Side-chain swaps in a minibinder against bacterial carbonic anhydrase

The target, a bacterial carbonic anhydrase: MKKLIRGLREFQSSYFPANEELFEQLSQGQKPRVLFITCSDSRIDPNLITQAGLGELFVIRNAGNIIPPYGATNGGEGATIEYAIQALDIQQIIVCGHSHCGAMKGLMKLDSLRVEMPLVHDWLKYTEATRRLVKDNYSHYKGEELLEIIIAENVLTQIENLRTYPVIRSKLHQKQLSIYSSFA

The starting 66-residue minibinder: DSKLIAILEDGKLRLIYKDKNGNVSIFTIKIDSSLSYKELFRKALPIAMDFAKKNGVSAYLYIKED

Folding the sequences together gives this model.
């Protein structure tokens, strides 16, 4: 808590005055250019990773950078995606996985989560295709190598789930949207 | 702040390496452009991760999906 309070004081005393013109421009409706989808892991700072400035990223963060398919749930991810594409006219989406992802470690032992973390268990089912693909095709990999494979394959799965959104399908057809896979 | 940024576009994997002194080196590796987006990602990721491991840096890979 002391470090957070100190950070807020530095924002007020040095960062905000040094960037006042930028903050004024943003208050007048600057638009983010990228929808950045990544994990909630505290080691991931979307702006630091991308070298993006203030106001450049529209961000979704959750356990495992997972996007449920269109219509599968009434979660915040779907509404955020629709708003980003339709209201903000964002033309670039990045889905970013990361090394040592705790959610992907959980996917590797999905059955063991059912009792103690039932919400995490149910959440990870949106990437069951990843678990099955890795189980059936990468059975000779173990440890950190296997974890990196499942993290990467999950990114590809979430891009397929994004393609189930009507606004995304339409914008991709029109060549007005690009989707990037990323790994950090 | 040393790091590797790897960008795959048009069948070329560009490895942009910034060392501890701020010097930037760019390496380009040709990858079969006839491969699907998913196969390109699968091939590029080990290359970028191996480079980053050998140089002791963090890697950030970006591949455009079409």
């Amino acid at each position: 808590m002391k470090k957070l309070i100190r950070g807020l004081r530095e924002f007020q005393s040095s960062y905000f005055p040094a960037n006042e013109e930028l903050f004024e421009q943003l208050s007048q409706g600057q638009k983010p250019r990228v929808l950045f989808i990544t994990c909630s892991d505290s080691r991931i700072d979307p702006n630091l990773i991308t070298q993006a400035g203030l106001g450049e990223l529209f961000v979704i963060r959750n356990a495992g950078n997972i996007i449920p398919p269109y219509g599968a749930t009434n979660g915040g991810e779907g509404a955020t995606i629709e708003y980003a594409i339709q209201a903000l006219d964002i033309q670039q989406i990045i889905v970013c996985g990361h090394s040592h992802c705790g959610a992907m470690k959980g996917l590797m032992k999905l059955d063991s989560l059912r009792v103690e973390m039932p919400l995490v268990h149910d959440w990870l089912k949106y990437t069951e295709a990843t678990r099955r693909l890795v189980k059936d095709n990468y059975s000779h990999y173990k440890g950190e190598e296997l974890l990196e494979i499942i993290i990467a394959e999950n990114v590809l799965t979430q891009i397929e789930n994004l393609r189930t959104y009507p606004v995304i399908r339409s914008k991709l057809h029109q060549k007005q949207l690009s989707i990037y896979s990323s790994f950090a | 702040d040393s790091k590797l940024i790897a960008i795959l576009e048009d069948g070329k994997l560009r490895l942009i390496y910034k060392d501890k002194n701020g010097n930037v080196s760019i390496f380009t590796i040709k990858i079969d452009s006839s491969l699907s987006y998913k196969e390109l990602f699968r091939k590029a990721l080990p290359i970028a991760m191996d480079f980053a491991k050998k140089n002791g840096v963090s890697a950030y890979l970006y591949i455009k999906e079409d």

The site combined a target strand, S178 to A184, with a helical face bearing L156 and the charged E153, E160 and R163. The binder's fourth strand paired with that target strand, while its first helix laid Y37, K38, F41 and R42 against the helical face, and L45 and M49 against the target's F183.

All structures and binding outcomes here were computed, and none was measured in an experiment. Each variant was built on and compared with the incumbent, the best design up to that point.

Y60F left predicted binding essentially unchanged. On the binder's fourth strand, tyrosine had rested against the target's I49 and A184. Phenylalanine kept both and added C96 and S182, so the hydroxyl appeared dispensable here. The starting design remained the incumbent.

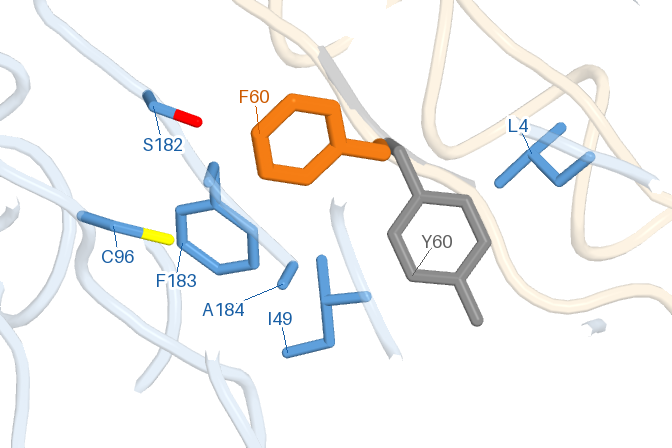
Y60F near the target's I49, C96, S182 and A184, with the old binder overlaid on the new pose, the old side chain gray, the new one orange and target residues blue. Each close-up shows one of several predicted models, with close polar atoms joined by dashes; a bond that most other predictions lack is treated as absent in the text.

Y37R+K38R was expected to be a weaker binder. In the helix, Y37 had covered the target's L156 and I159, while K38 touched L156 and formed a salt bridge with E160. The variant could not be placed reliably. Putting a charge against hydrophobic residues may have been costly, but neither swap was tested alone.

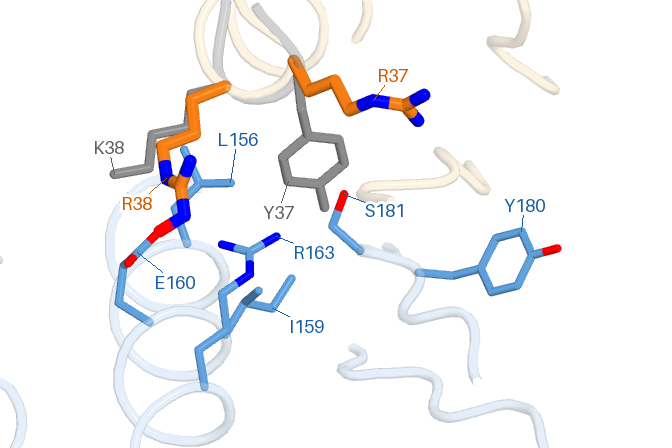
Y37R+K38R beside the target's L156, I159, E160 and R163.

R42F+L61Q ranked far lower. The helix residue R42 had paired with the target's E153 and leaned on L156, and the strand residue L61 had made backbone hydrogen bonds to S182 and F183. No dependable pose emerged. Phenylalanine cannot form a salt bridge, and glutamine made a nonpolar strand position polar, so either could have contributed.

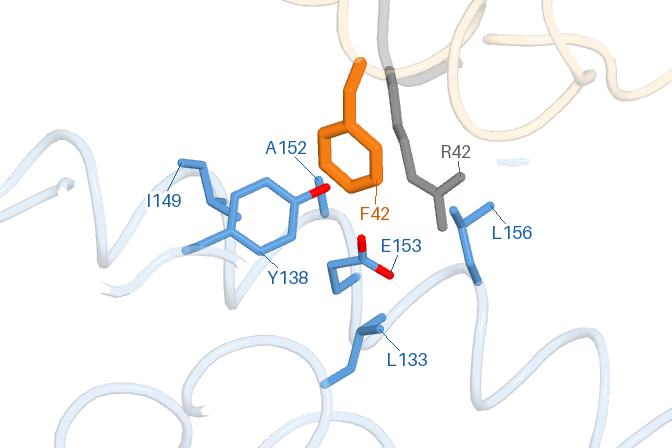
R42F among the target's L133, A152, E153 and L156.

L61V improved predicted binding and became the incumbent. Valine kept the same backbone bonds to the target's S182 and F183, and the binder's I63 gained one to S181. Valine branches close to the backbone and favors strand geometry, so it may have steadied the pairing without adding a side-chain contact.

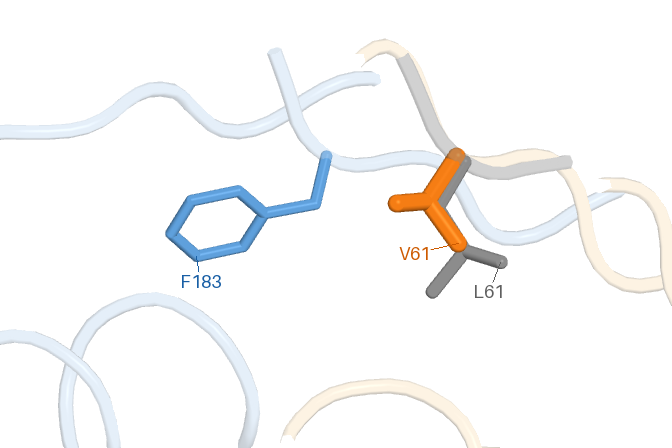
L61V next to the target's F183.

A59L brought a large predicted loss. At this strand position, leucine only grazed the target's F183 and A184, as alanine had. The binder's M49 newly touched the target's E148, and V61 reached F183. These additions did not explain the loss, although extra bulk might have strained the binder's own packing.

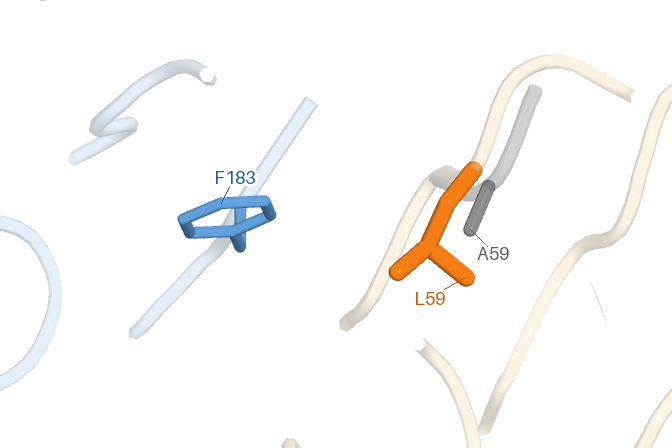
A59L next to the target's F183.

E65Q was expected to help, and it joined L61V in the incumbent. Just beyond the binder's strand, glutamate had formed a salt bridge with the target's R163. Glutamine replaced that with a backbone hydrogen bond, kept the backbone pairing with I179, packed against Y180 and hydrogen-bonded to S181. The binder's E9 also gained a bond to the target's Y180. A neutral amide, able to both donate and accept hydrogen bonds, may have suited this partly hydrophobic spot better than a charge.

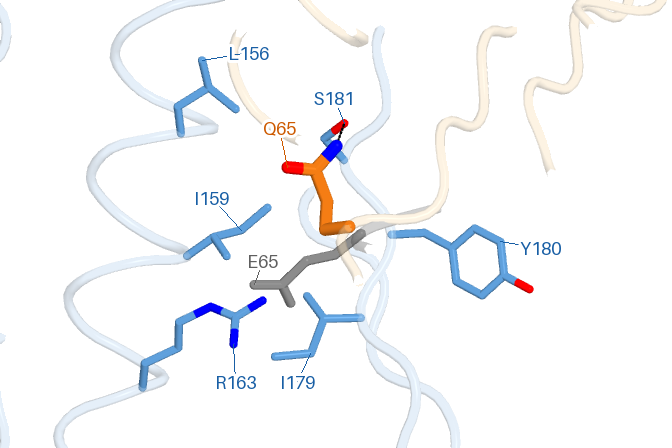
E65Q amid the target's I159, R163, I179, Y180 and S181.

Y60F, made on this new incumbent, reduced predicted binding. The ring stayed on the target's I49 but traded A184 for S182. The binder's Y62 moved from the target's I94 to Y180, and E9 lost its hydrogen bond. Since the same swap had been neutral earlier, its effect seemed to depend on the surrounding design.

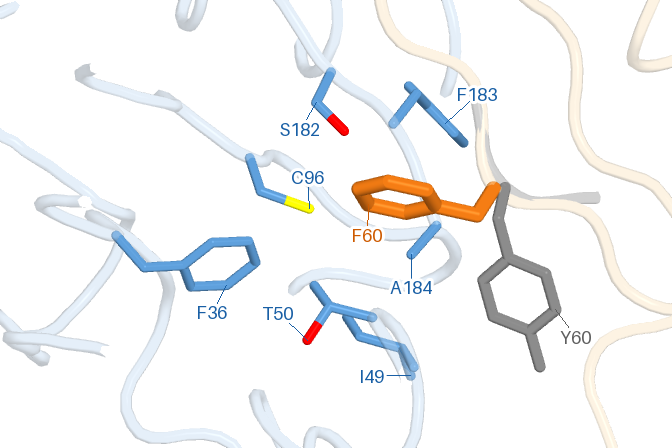
Y60F near the target's I49, S182 and A184.

With R42H, predicted binding fell sharply. Histidine still hydrogen-bonded to the target's E153, but the salt bridge and the packing on L156 disappeared. The binder's K38 also lost its contacts with the target's L156 and E160. A shorter, mostly neutral side chain probably could not replace arginine's reach and charge.

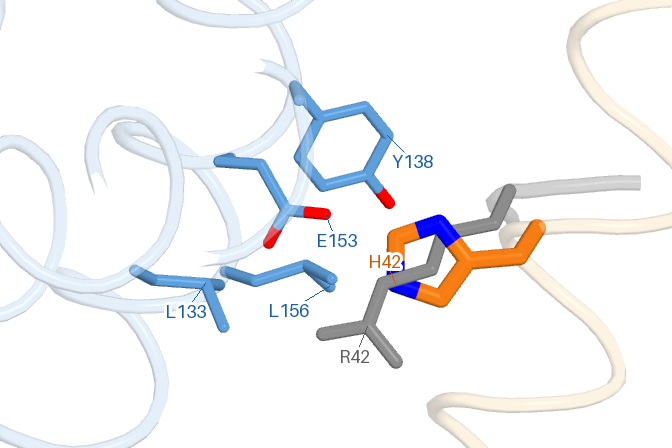
R42H facing the target's E153 and L156.

F41L was expected to be a much weaker binder. From the helix, phenylalanine had spanned the target's A152, V155, L156 and S181, whereas leucine touched just L156 and F183. The binder's R42 and M49 lost packing too. Leucine is also hydrophobic, so the likely problem was that it filled less of this hollow than the flat ring.

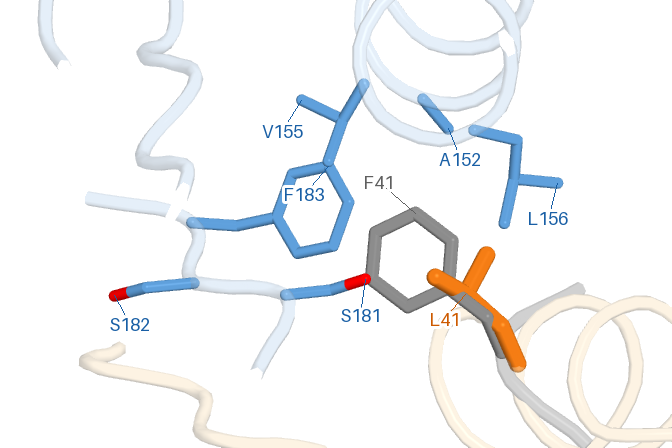
F41L among the target's A152, V155, L156, S181 and F183.

Y62F+I63L ranked lower. In the strand, F62 touched the target's I94 and S182 just as tyrosine had, and L63 preserved the backbone bonds to S181. Only the bond from the binder's E9 to the target's Y180 went missing, so the contacts offered little explanation. Leucine's weaker preference for strands was one possibility, but the swaps were not separated.

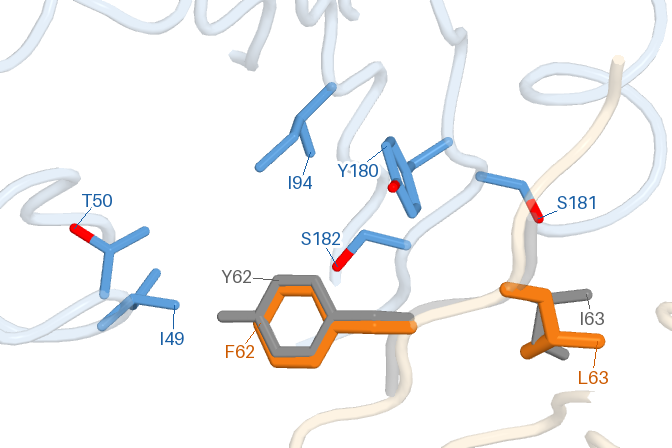
Y62F+I63L beside the target's I94, Y180, S181 and S182.

K38L+F41W greatly reduced predicted binding. The binder adopted a different pose, with L38 on the target's I149 and no longer on L156 and E160. W41 lay along the target's S181 to F183, having left A152, V155 and L156. The missing charge, the larger ring or both may have dislodged the helix.

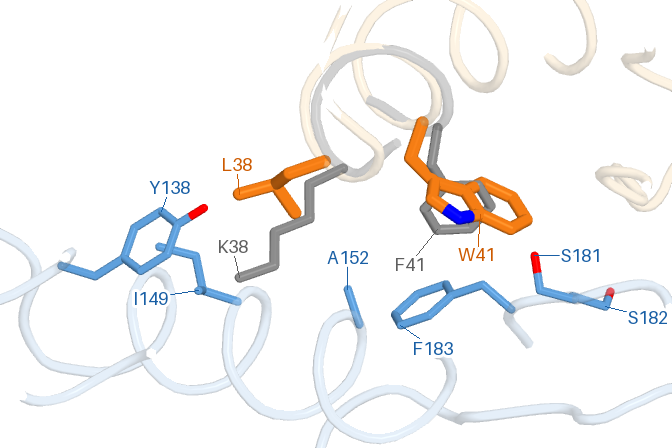
K38L+F41W near the target's I149, S181 and F183, with the old binder overlaid on the new pose.

K38F also produced a large predicted loss. Phenylalanine abandoned the target's L156 and E160 for E148 and I149, and the pose shifted. The binder's Y37 and K3 found new contacts, but F41 lost the target's A152 and V155. This single swap suggested that the lysine's salt bridge helped hold the helix in register.

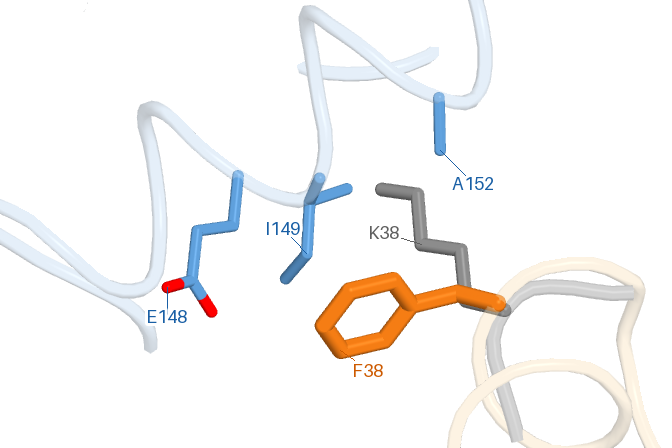
K38F near the target's E148, I149 and A152, with the old binder overlaid on the new pose.

R42E was expected to hurt badly. It put a negative charge where arginine had paired with the target's negative E153, and the model found no convincing placement. Repulsion was a plausible cause, consistent with the poor showing of every variant that removed this positive charge.

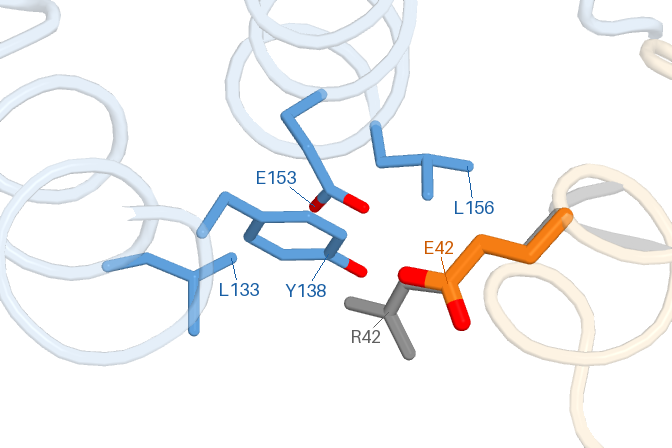
R42E facing the target's E153 and L156, with the variant overlaid on the incumbent's pose.

A59I ranked far below the incumbent. Isoleucine still only brushed the target's F183 and A184, and the binder's M49 and V61 picked up the same contacts as with A59L. Y62 gained a hydrogen bond to the target's I49 backbone, while E9 lost its bond. Two bulky replacements faring so poorly suggested that this position had little room, despite its marginal contact with the target.

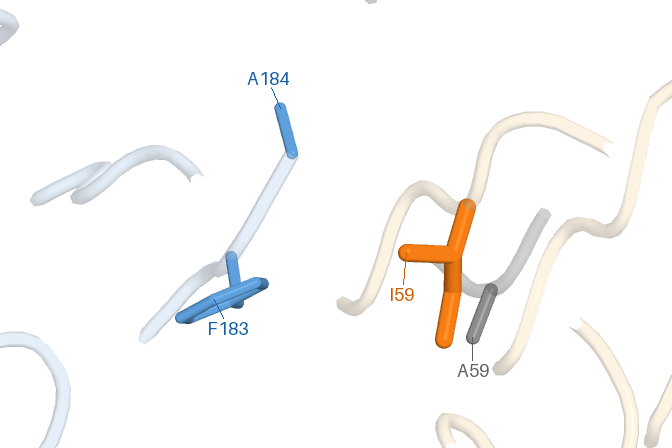
A59I next to the target's F183 and A184.

Y62I+D66N gave a large predicted gain and became the incumbent. I62 kept the target's I94 and S182 and added Y180. At the binder's tip, D66 had made no lasting contact, but N66 nestled against the target's L172 and S178 and hydrogen-bonded to the backbone of L177 and I179. The binder's F41 and Y60 both gained contact with the target's S182, Y60 through a hydrogen bond as well, although E9's bond and Q65's packing on I179 were lost. Isoleucine suits a strand, and asparagine can donate bonds to backbone carbonyls where aspartate's side chain cannot. Either or both might have driven the gain.

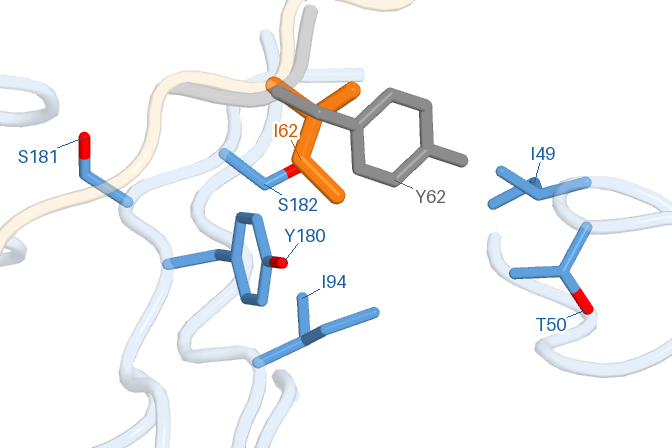
Y62I beside the target's I94, Y180 and S182.

Y60F made no appreciable difference to predicted binding in this setting. Phenylalanine retained the packing on the target's I49, S182 and A184, while both Y60's and V61's hydrogen bonds to S182 vanished. The ring seemed to matter more than those bonds, and the incumbent kept its tyrosine.

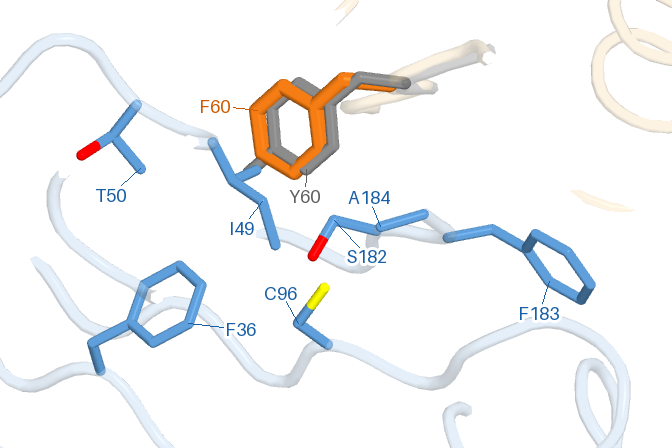
Y60F near the target's I49, S182 and A184.

I63T+K64P was expected to bind far more weakly. In the strand, I63 had made backbone bonds to the target's S181, and K64 had lain against Y180. No trustworthy pose remained. Proline lacks a backbone NH and tends to disrupt strands, while threonine is less hydrophobic than isoleucine, but their effects could not be told apart.

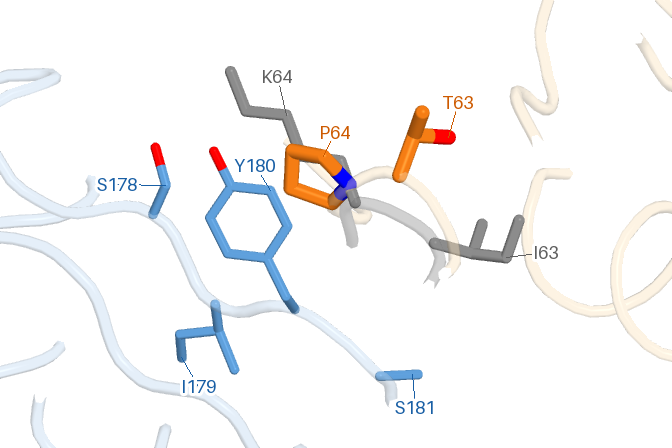
I63T+K64P along the target's S178, I179, Y180 and S181.

The best design overall carried L61V+Y62I+E65Q+D66N. It ranked far higher than the start in predicted binding, with a confidently modelled interface.

Its sequence: DSKLIAILEDGKLRLIYKDKNGNVSIFTIKIDSSLSYKELFRKALPIAMDFAKKNGVSAYVIIKQN

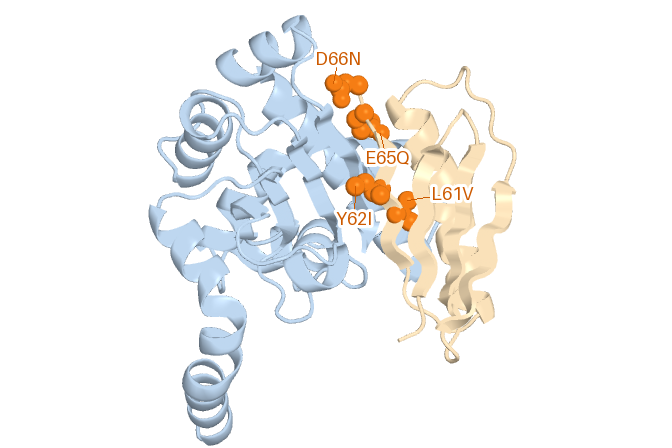
The final complex, with the target pale blue, the binder pale orange and side chains that differ from the start as orange spheres.

For this target, the predictions favored an anchored helix beside a well-paired strand. In the binder's helix, they favored positive K38 and R42 opposite the target's E160 and E153, and phenylalanine at 41 in the hollow around A152, V155 and L156. The binder's L45 and M49 supplied hydrophobic cover for the target's F183, though neither was varied.

In the binder's strand, the predictions favored a small alanine at 59, an aromatic ring at 60 and branched hydrophobic residues at 61 to 63, with backbone bonds to the target's S181 to F183. At the tip they favored neutral amides, Q65 and N66, although the benefit of N66 was seen only together with I62. They disfavored removing the helix's charges at 38 or 42, resizing F41, adding bulk at 59, and the threonine and proline pair at 63 and 64.